Mutating a nanobody against a DUF2281 domain-containing protein

The target, a DUF2281 domain-containing protein from Chloroflexota (possibly one domain of it): MAVAQPSVMFYEILDFLASLPTPEQIIAFKPSETLDQRLYYLLDQNQHDALTDEERSELDEFLRMNHFMNMLKIRMREKLAAS

The starting nanobody: QVQLVESGGGLVQAGGSLRLSCAVSGRTFGALSVGWFRQAPGKEREFVAGIEGIGGDTYVADSAKGRFTISRDNAKNSVYLQMDSLKPEDTALYYCAAVRFVLFNIFLEEGDYDYWGQGTQVTVSS

The predicted pose of the binder on its target:
């Protein structure tokens, strides 16, 4: 493996986008329950200053992917408003 | 389970500044996204500014961009709206609102929020 493996979240988003979703489907996209529960755990650990280095890296990835998807959703709302 | 109390409203002259505070009670403060809304007489309640619970990303409505800044202080379980260069058009009842952070959830509209404060009046005189 030449690079670090992407997270489960990355693959969930990739698979979703590869399904060629409509703007409405993109706006409605939700994480799996597993990812939601994992995020909750990481947020709780962060609040108690208890993250390991690996967990901090994982939380940072959640932040980046969350930002990406929210930017995409905003663009989809703009696209629908222009129709 | 989550309670929001706004403060900092009042009467101010045009061009002046106010800082609104939203005190949040509840053990999950760090996981809450918080937004400020306002409602002027005869108008619908509108989004003003918001801050994401994770990462601290902020969003500011076009009408307030460059004049209003939202911030959070996790030690005080509080969110602040700094309002500068106030105009008579900013006169409104200002509400703090919150929702639990959920991945991929846009929180820019009234319907995105679960918890609401009672509001604090801001009046900007000419």
């Amino acid at each position: 493996m030449a690079v670090a493996q992407p997270s489960v979240m990355f693959y969930e988003i990739l698979d979703f986008l590869a399904s060629l979703p409509t703007p409405e489907q993109i706006i409605a996209f939700k994480p799996s329950e597993t990812l939601d529960q994992r995020l909750y755990y990481l947020l709780d650990q962060n609040q108690h200053d208890a993250l390991t280095d690996e967990e901090r890296s994982e939380l940072d990835e959640f932040l980046r992917m969350n930002h990406f998807m929210n930017m995409l959703k905003i663009r989809m709302r703009e696209k629908l408003a222009a129709s | 389970q989550v309670q929001l109390v706004e403060s900092g409203g009042g009467l101010v002259q045009a061009g002046g500044s106010l800082r609104l505070s939203c005190a949040v009670s509840g053990r999950t403060f760090g996981a809450l996204s918080v937004g400020w809304f306002r409602q002027a007489p005869g108008k619908e309640r509108e989004f003003v500014a918001g801050i994401e619970g994770i990462g601290g990303d902020t969003y500011v409505a076009d009408s307030a961009k460059g004049r209003f800044t939202i911030s959070r202080d996790n030690a005080k379980n509080s969110v602040y709206l700094q309002m500068d260069s106030l105009k008579p058009e900013d006169t409104a009842l200002y509400y703090c609102a919150a929702v639990r952070f959920v991945l991929f959830n846009i929180f820019l509209e009234e319907g995105d929020y679960d918890y609401w404060g009672q509001g604090t009046q801001v009046t900007v005189s000419s």

The site is mostly helical. From the binder's CDR3 loop, Leu103 and Phe104 reach into a largely hydrophobic patch that includes target Met9, Ile13, Phe29, Pro31, Leu39 and Met69. In CDR2, binder Glu52 and Asp57 hydrogen-bond to a polar strip formed by target Asn66, His67 and Asn70. Further along, binder Glu109 forms a salt bridge with target Arg77.

All structures and outcomes here come from computation, with nothing measured in a laboratory. Numbering is sequential along each chain and follows no antibody scheme. Each mutant is made from and compared with the template, the best binder design so far.

1. What does Ile54Val do in CDR2? Prediction: It is tolerated, ranking about the same, and the template keeps Ile54. Both side chains rest against target Leu43 and Leu63, so isoleucine's extra carbon appears unnecessary for covering this hydrophobic pair.

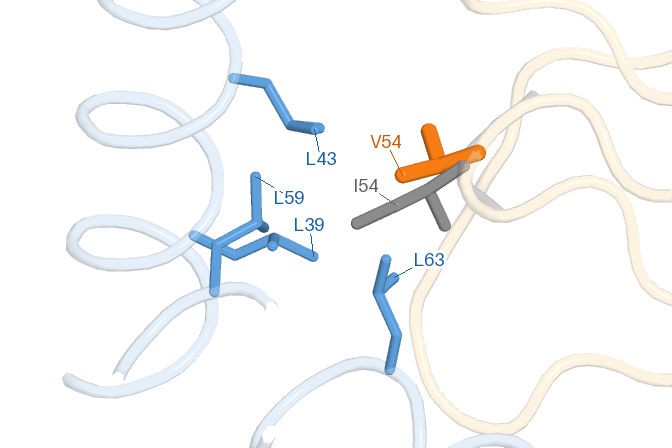
Ile54Val near target Leu43 and Leu63, with the old side chain gray, the new one orange and target residues blue. In every panel, a dashed line is a polar contact in that particular model; the text follows the consensus of the predictions, so the two can differ.

2. How does Ile106Thr fare in CDR3? Prediction: The effect is positive, and this mutant becomes the template. Isoleucine lies against target Lys73, Ile74 and Arg77, whereas threonine meets Asn70 and Ile74. Binder Arg100 and Phe101 also gain contacts with target Tyr40, although Phe101 leaves target Asn66. The benefit may come from how the whole loop settles.

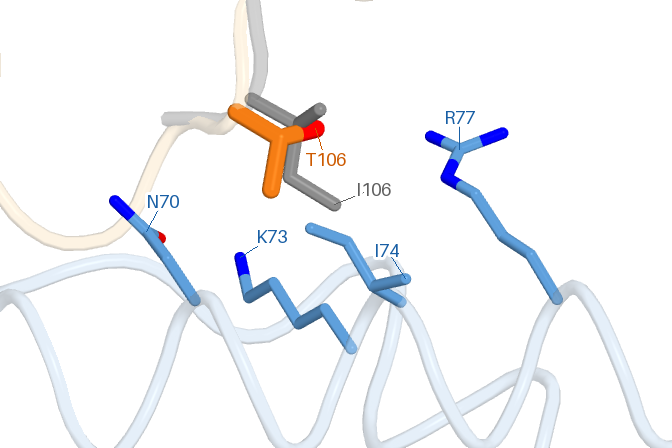
Ile106Thr with target Asn70, Lys73, Ile74 and Arg77.

3. What follows from pairing Phe104Gln with Asn105Thr in CDR3? Prediction: The mutant ranks far lower and is set aside. In the template, Phe104 fills the hydrophobic patch, and the two residues' backbones bond to target Asn66, Asn70 and Lys73. The mutant cannot be placed reliably on the target. Losing the aromatic ring is a plausible cause, but either mutation could contribute.

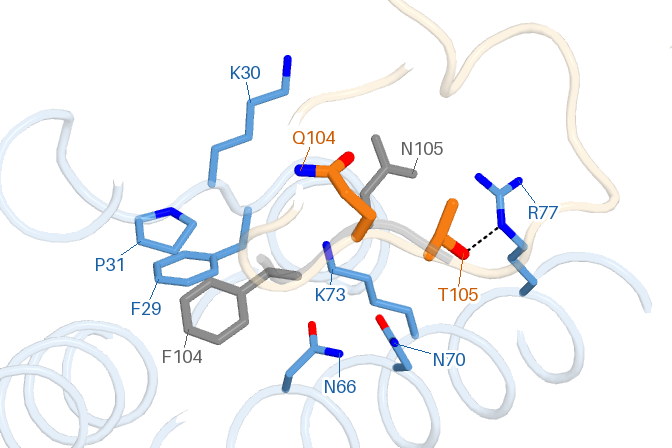
Phe104Gln and Asn105Thr with target Phe29, Pro31, Asn66, Asn70 and Lys73.

4. What happens with Gly30Ser and Ala31Leu in CDR1? Prediction: The pair is advantageous, and both enter the template. Binder position 30 has no stable target contact before or after. Alanine at 31 only grazes target Tyr40, while leucine packs against it. That added hydrophobic contact may explain the gain, though neither mutation is tested alone.

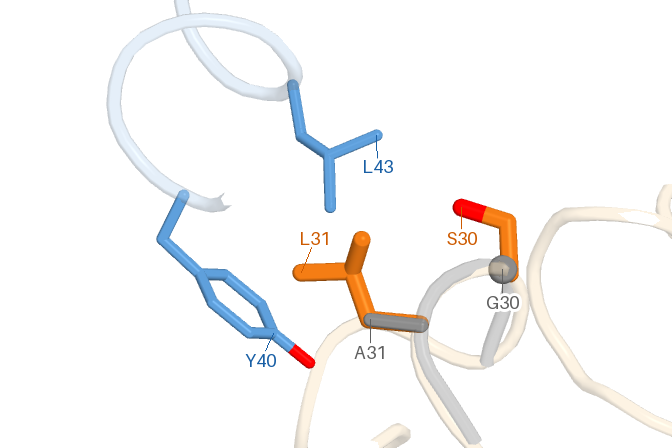
Gly30Ser and Ala31Leu with target Tyr40 and Leu43.

5. How do Tyr59Lys in CDR2 and Phe104Trp in CDR3 affect the design? Prediction: It ranks lower, so neither is kept. Lysine preserves tyrosine's contact with target Ile74. Tryptophan retains phenylalanine's partners and adds target Lys30 and Leu35, but binder Leu103 loses target Met9. The larger ring may displace its neighbor, or the cost may lie with the lysine.

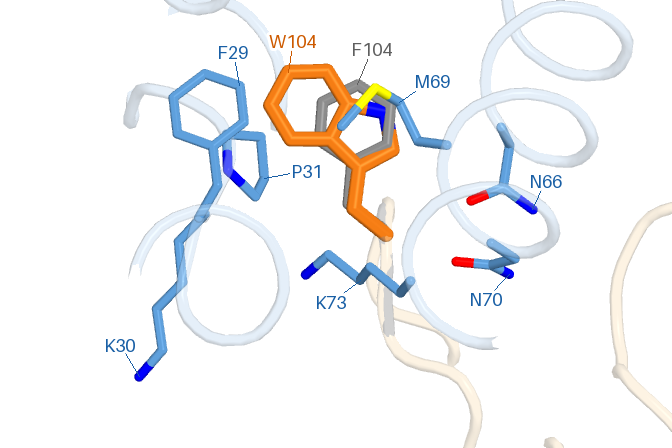
Phe104Trp with target Phe29, Lys30, Pro31 and Met69.

6. What comes of Leu31Asn in CDR1 with Leu108Ile in CDR3? Prediction: The effect is negative, and the template stands. Asparagine gives up leucine's packing against target Tyr40 and only brushes Leu43 and Gln47. Binder position 108 makes fuller contact with target Arg77. The lost hydrophobic contact in CDR1 may outweigh that gain, but the effects cannot be separated.

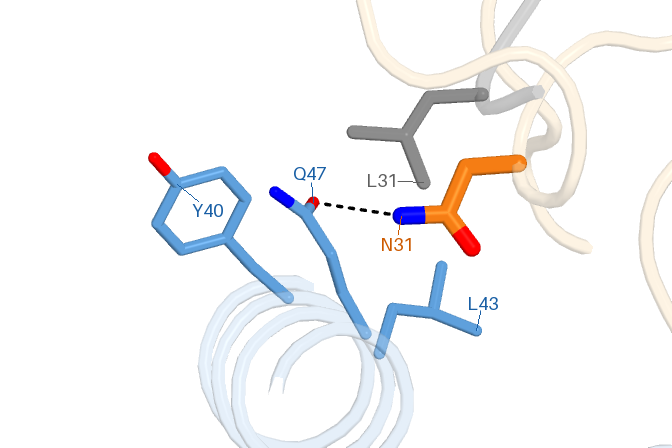
Leu31Asn with target Tyr40, Leu43 and Gln47.

7. What does the reversal Thr106Ile do in the current template? Prediction: It is damaging, so Thr106 stays. Isoleucine regains target Lys73 and Arg77 and leaves Asn70. Despite some new contacts elsewhere, binder Leu31 and Arg100 both stop packing against target Tyr40. As in mutant 2, this position seems to influence how distant parts of the interface sit.

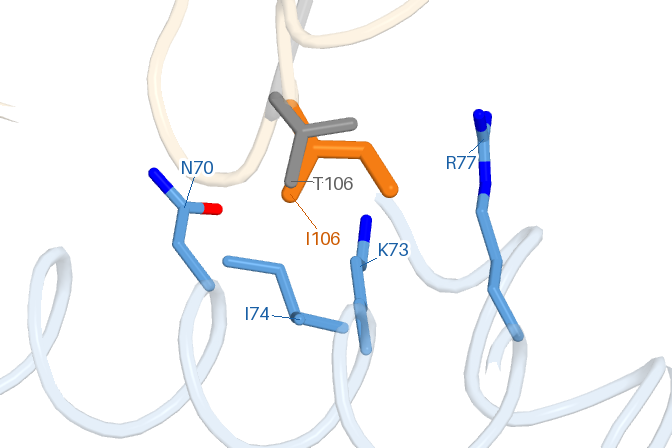
Thr106Ile with target Asn70, Lys73, Ile74 and Arg77.

8. Where does Asn105Tyr in CDR3 rank? Prediction: It ranks far lower, and Asn105 remains. Asparagine's backbone hydrogen-bonds to target Asn70, which tyrosine hardly reaches. Because the lost bond belongs to the main chain, asparagine may be supporting a local loop shape that tyrosine does not.

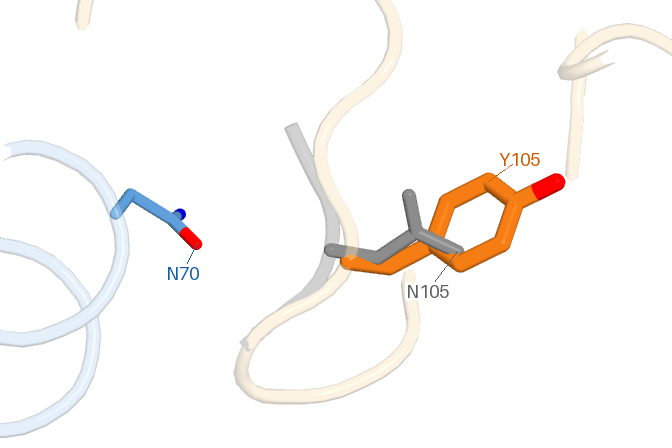
Asn105Tyr beside target Asn70.

9. What is the effect of Leu103Met in CDR3? Prediction: The mutant is expected to bind more weakly and is dropped. Methionine keeps target Met9, Pro31, Leu39 and Phe62 but loses Leu35 and Asn66. Both side chains are hydrophobic, so branched leucine probably fits this space better than the more flexible, unbranched methionine.

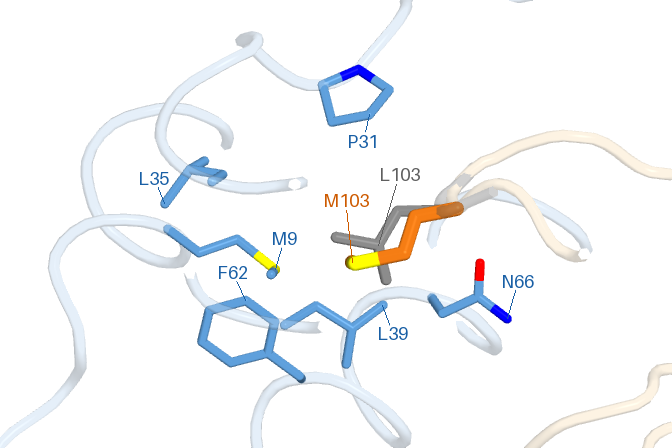
Leu103Met with target Met9, Pro31, Leu35, Leu39, Phe62 and Asn66.

10. How does the charge swap Asp57Arg fare in CDR2? Prediction: The effect is negative, and Asp57 is retained. Arginine still hydrogen-bonds to target His67 and also packs against it, while binder Glu52 loses its bond to target Asn66. A long, positive side chain may suit this polar strip less well, even though it touches more.

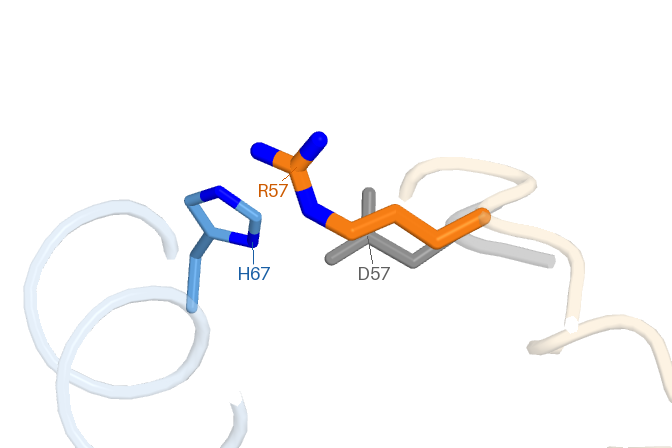
Asp57Arg beside target His67.

11. What do Thr106Leu and Leu108Pro do together in CDR3? Prediction: They are tolerated, with no clear change, so the template stays. Leucine keeps threonine's contacts with target Asn70 and Ile74, and proline gives up a faint contact with target Arg77. Binder Asp57 replaces Asn105 in bonding to target Asn70, and new packing appears as binder Glu109 loses its salt bridge. Gains and losses may cancel.

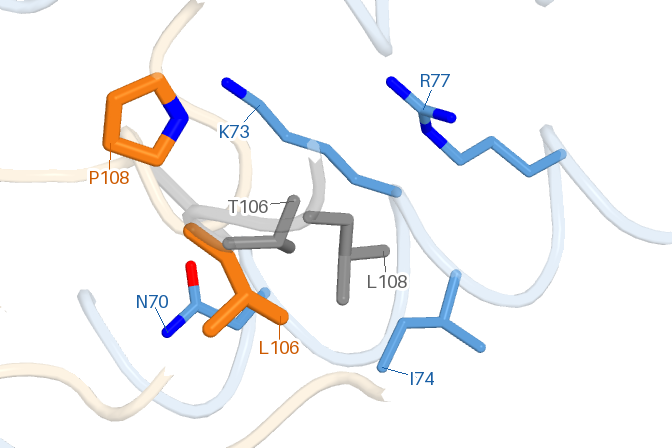
Thr106Leu and Leu108Pro with target Asn70, Lys73, Ile74 and Arg77.

12. What happens when Glu52Asn in CDR2 joins Thr106Pro in CDR3? Prediction: The effect is strongly negative, and neither is adopted. The shorter asparagine loses glutamate's bonds to target Asn66 and Asn70. Proline keeps threonine's partners and adds target Lys73, but binder Tyr59 leaves target Ile74 and binder Glu109 loses its salt bridge. Reduced reach, a constrained backbone or both could be responsible.

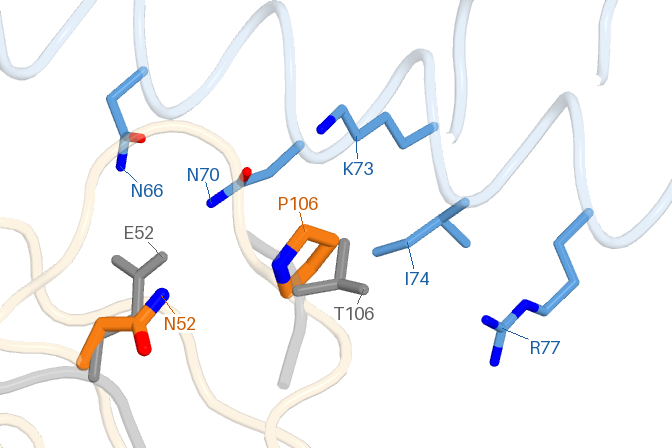
Glu52Asn and Thr106Pro with target Asn66, Asn70, Lys73 and Ile74.

13. How does the design respond to Arg100Val in CDR3? Prediction: It ranks lower, so Arg100 stays. Arginine forms a salt bridge with target Asp36 and lies against Tyr40, while valine makes no lasting contact. Binder Leu31 and Phe101 also lose interactions with that tyrosine. Arginine's length and charge probably help organize this edge of the interface.

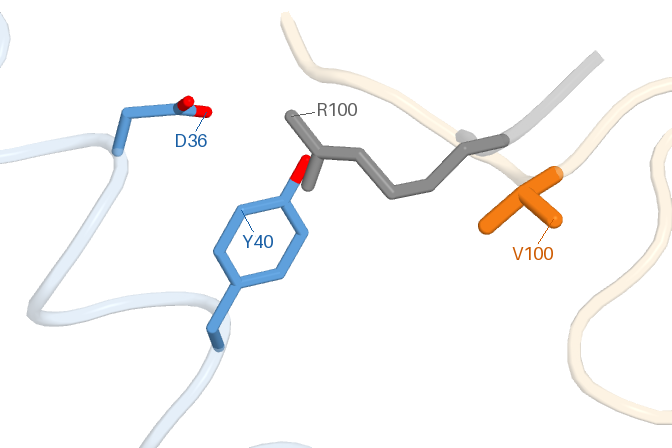
Arg100Val with target Asp36 and Tyr40.

14. What does Phe107Leu do in CDR3? Prediction: It is advantageous and joins the template. Neither side chain touches the target consistently. Elsewhere, binder Tyr59 gains target Met71, binder Phe104 gains target Lys30, binder Thr106 trades target Ile74 for Lys73, and binder Leu103 loses target Phe62. These mixed shifts do not clearly explain the result, which may be indirect.

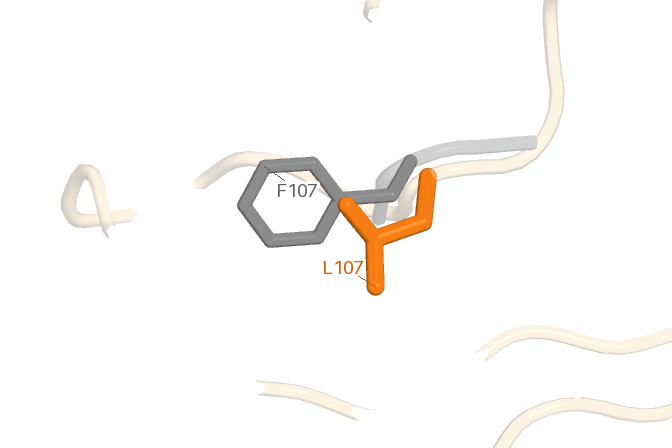
Phe107Leu, with no target residue close enough to be drawn.

15. Where does Phe104Met in CDR3 rank? Prediction: It ranks lower, and Phe104 is kept. Methionine still reaches much of the hydrophobic patch but loses target Met9 and the backbone bond to target Lys73. Binder Leu31 and Tyr59 lose packing too. A flat, rigid ring seems to fill the patch better than a flexible chain.

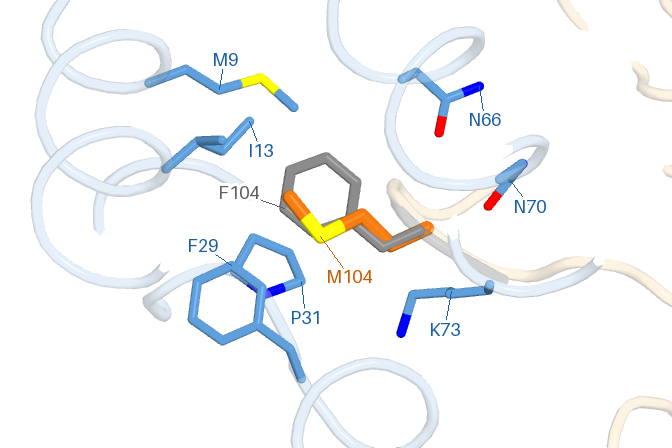
Phe104Met with target Met9, Ile13, Phe29, Pro31 and Lys73.

16. What is the effect of Asn105Gly in CDR3? Prediction: It is severely damaging, and the template is unchanged. The backbone bond to target Asn70 survives, but binder Tyr59 and Thr106 lose their interactions with that residue. Binder Asp62 also comes near the like-charged target Glu78. The backbone bond alone appears insufficient, and flexible glycine may loosen a shape that asparagine holds.

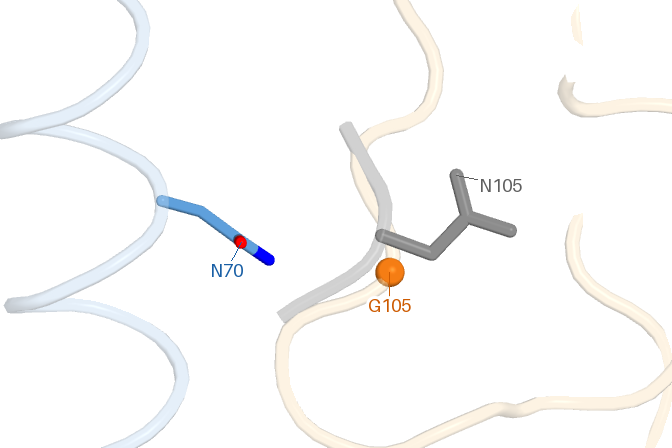
Asn105Gly beside target Asn70.

17. What comes of Val102Ser with Leu103Arg in CDR3? Prediction: The mutant ranks far lower and is discarded. In the template, Val102 only skims target Asn66, while Leu103 nestles among target Met9, Pro31, Leu39 and Asn66. No dependable bound arrangement emerges for the mutant. Placing a charge in the hydrophobic patch is a likely cause, although serine's share is unknown.

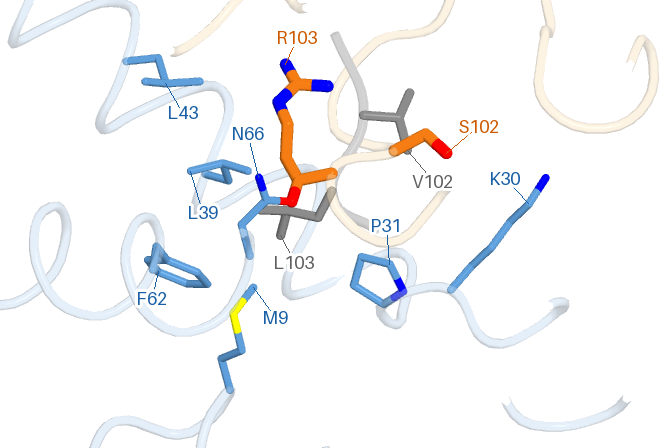
Val102Ser and Leu103Arg with target Met9, Pro31, Leu39 and Asn66.

18. How do Glu52Gln and Ile54Val fare together in CDR2? Prediction: The mutant is expected to bind more tightly and becomes the template. Glutamine loses glutamate's bonds to target Asn66 and Asn70, only grazing the latter. Valine keeps target Leu43 and Leu63, and binder Phe101 now reaches that Leu63 too. Ile54Val was neutral in an earlier template, which hints at a role for Glu52Gln, but the contacts leave the gain largely unexplained.

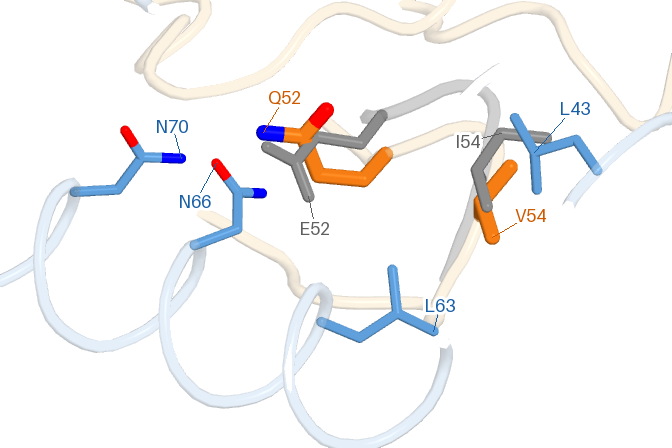
Glu52Gln and Ile54Val with target Leu43, Leu63, Asn66 and Asn70.

The best design is mutant 18, which carries Gly30Ser, Ala31Leu, Glu52Gln, Ile54Val, Ile106Thr and Phe107Leu. It ranks far higher than the starting nanobody, and its interface is predicted with confidence.

Its sequence: QVQLVESGGGLVQAGGSLRLSCAVSGRTFSLLSVGWFRQAPGKEREFVAGIQGVGGDTYVADSAKGRFTISRDNAKNSVYLQMDSLKPEDTALYYCAAVRFVLFNTLLEEGDYDYWGQGTQVTVSS

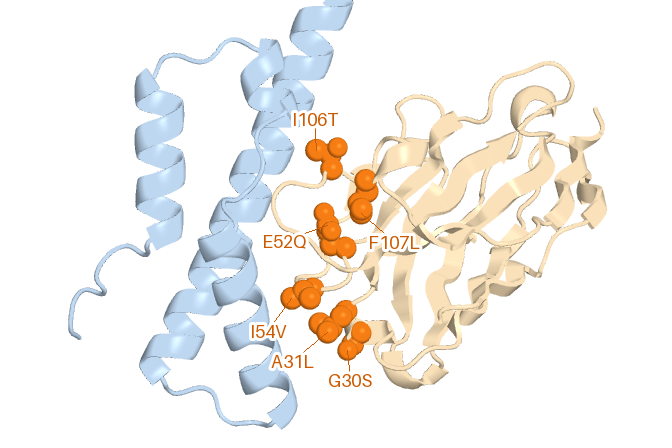
The final complex, with the target pale blue, the binder pale orange and side chains that differ from the start as orange spheres.

For this target, the predictions favor a binder centered on Leu103, Phe104 and Asn105. Branched leucine and aromatic phenylalanine fill the hydrophobic patch, while asparagine appears to shape the loop over target Asn70. Around this core, they favor a long, positive Arg100 facing target Asp36 and a short, acidic Asp57 facing target His67. Hydrophobic binder residues Leu31, Val54 and Phe101 together cover target Leu39, Leu43 and Leu63.

The predictions also prefer threonine to isoleucine at binder position 106, leucine to phenylalanine at 107, and neutral Gln52 when paired with Val54. They argue against methionine at 103 or 104, tyrosine or glycine at 105, valine at 100 and arginine at 57. The paired mutations that put a charged or polar side chain at 103 or 104, or Asn52 with Pro106, are among the most strongly disfavored.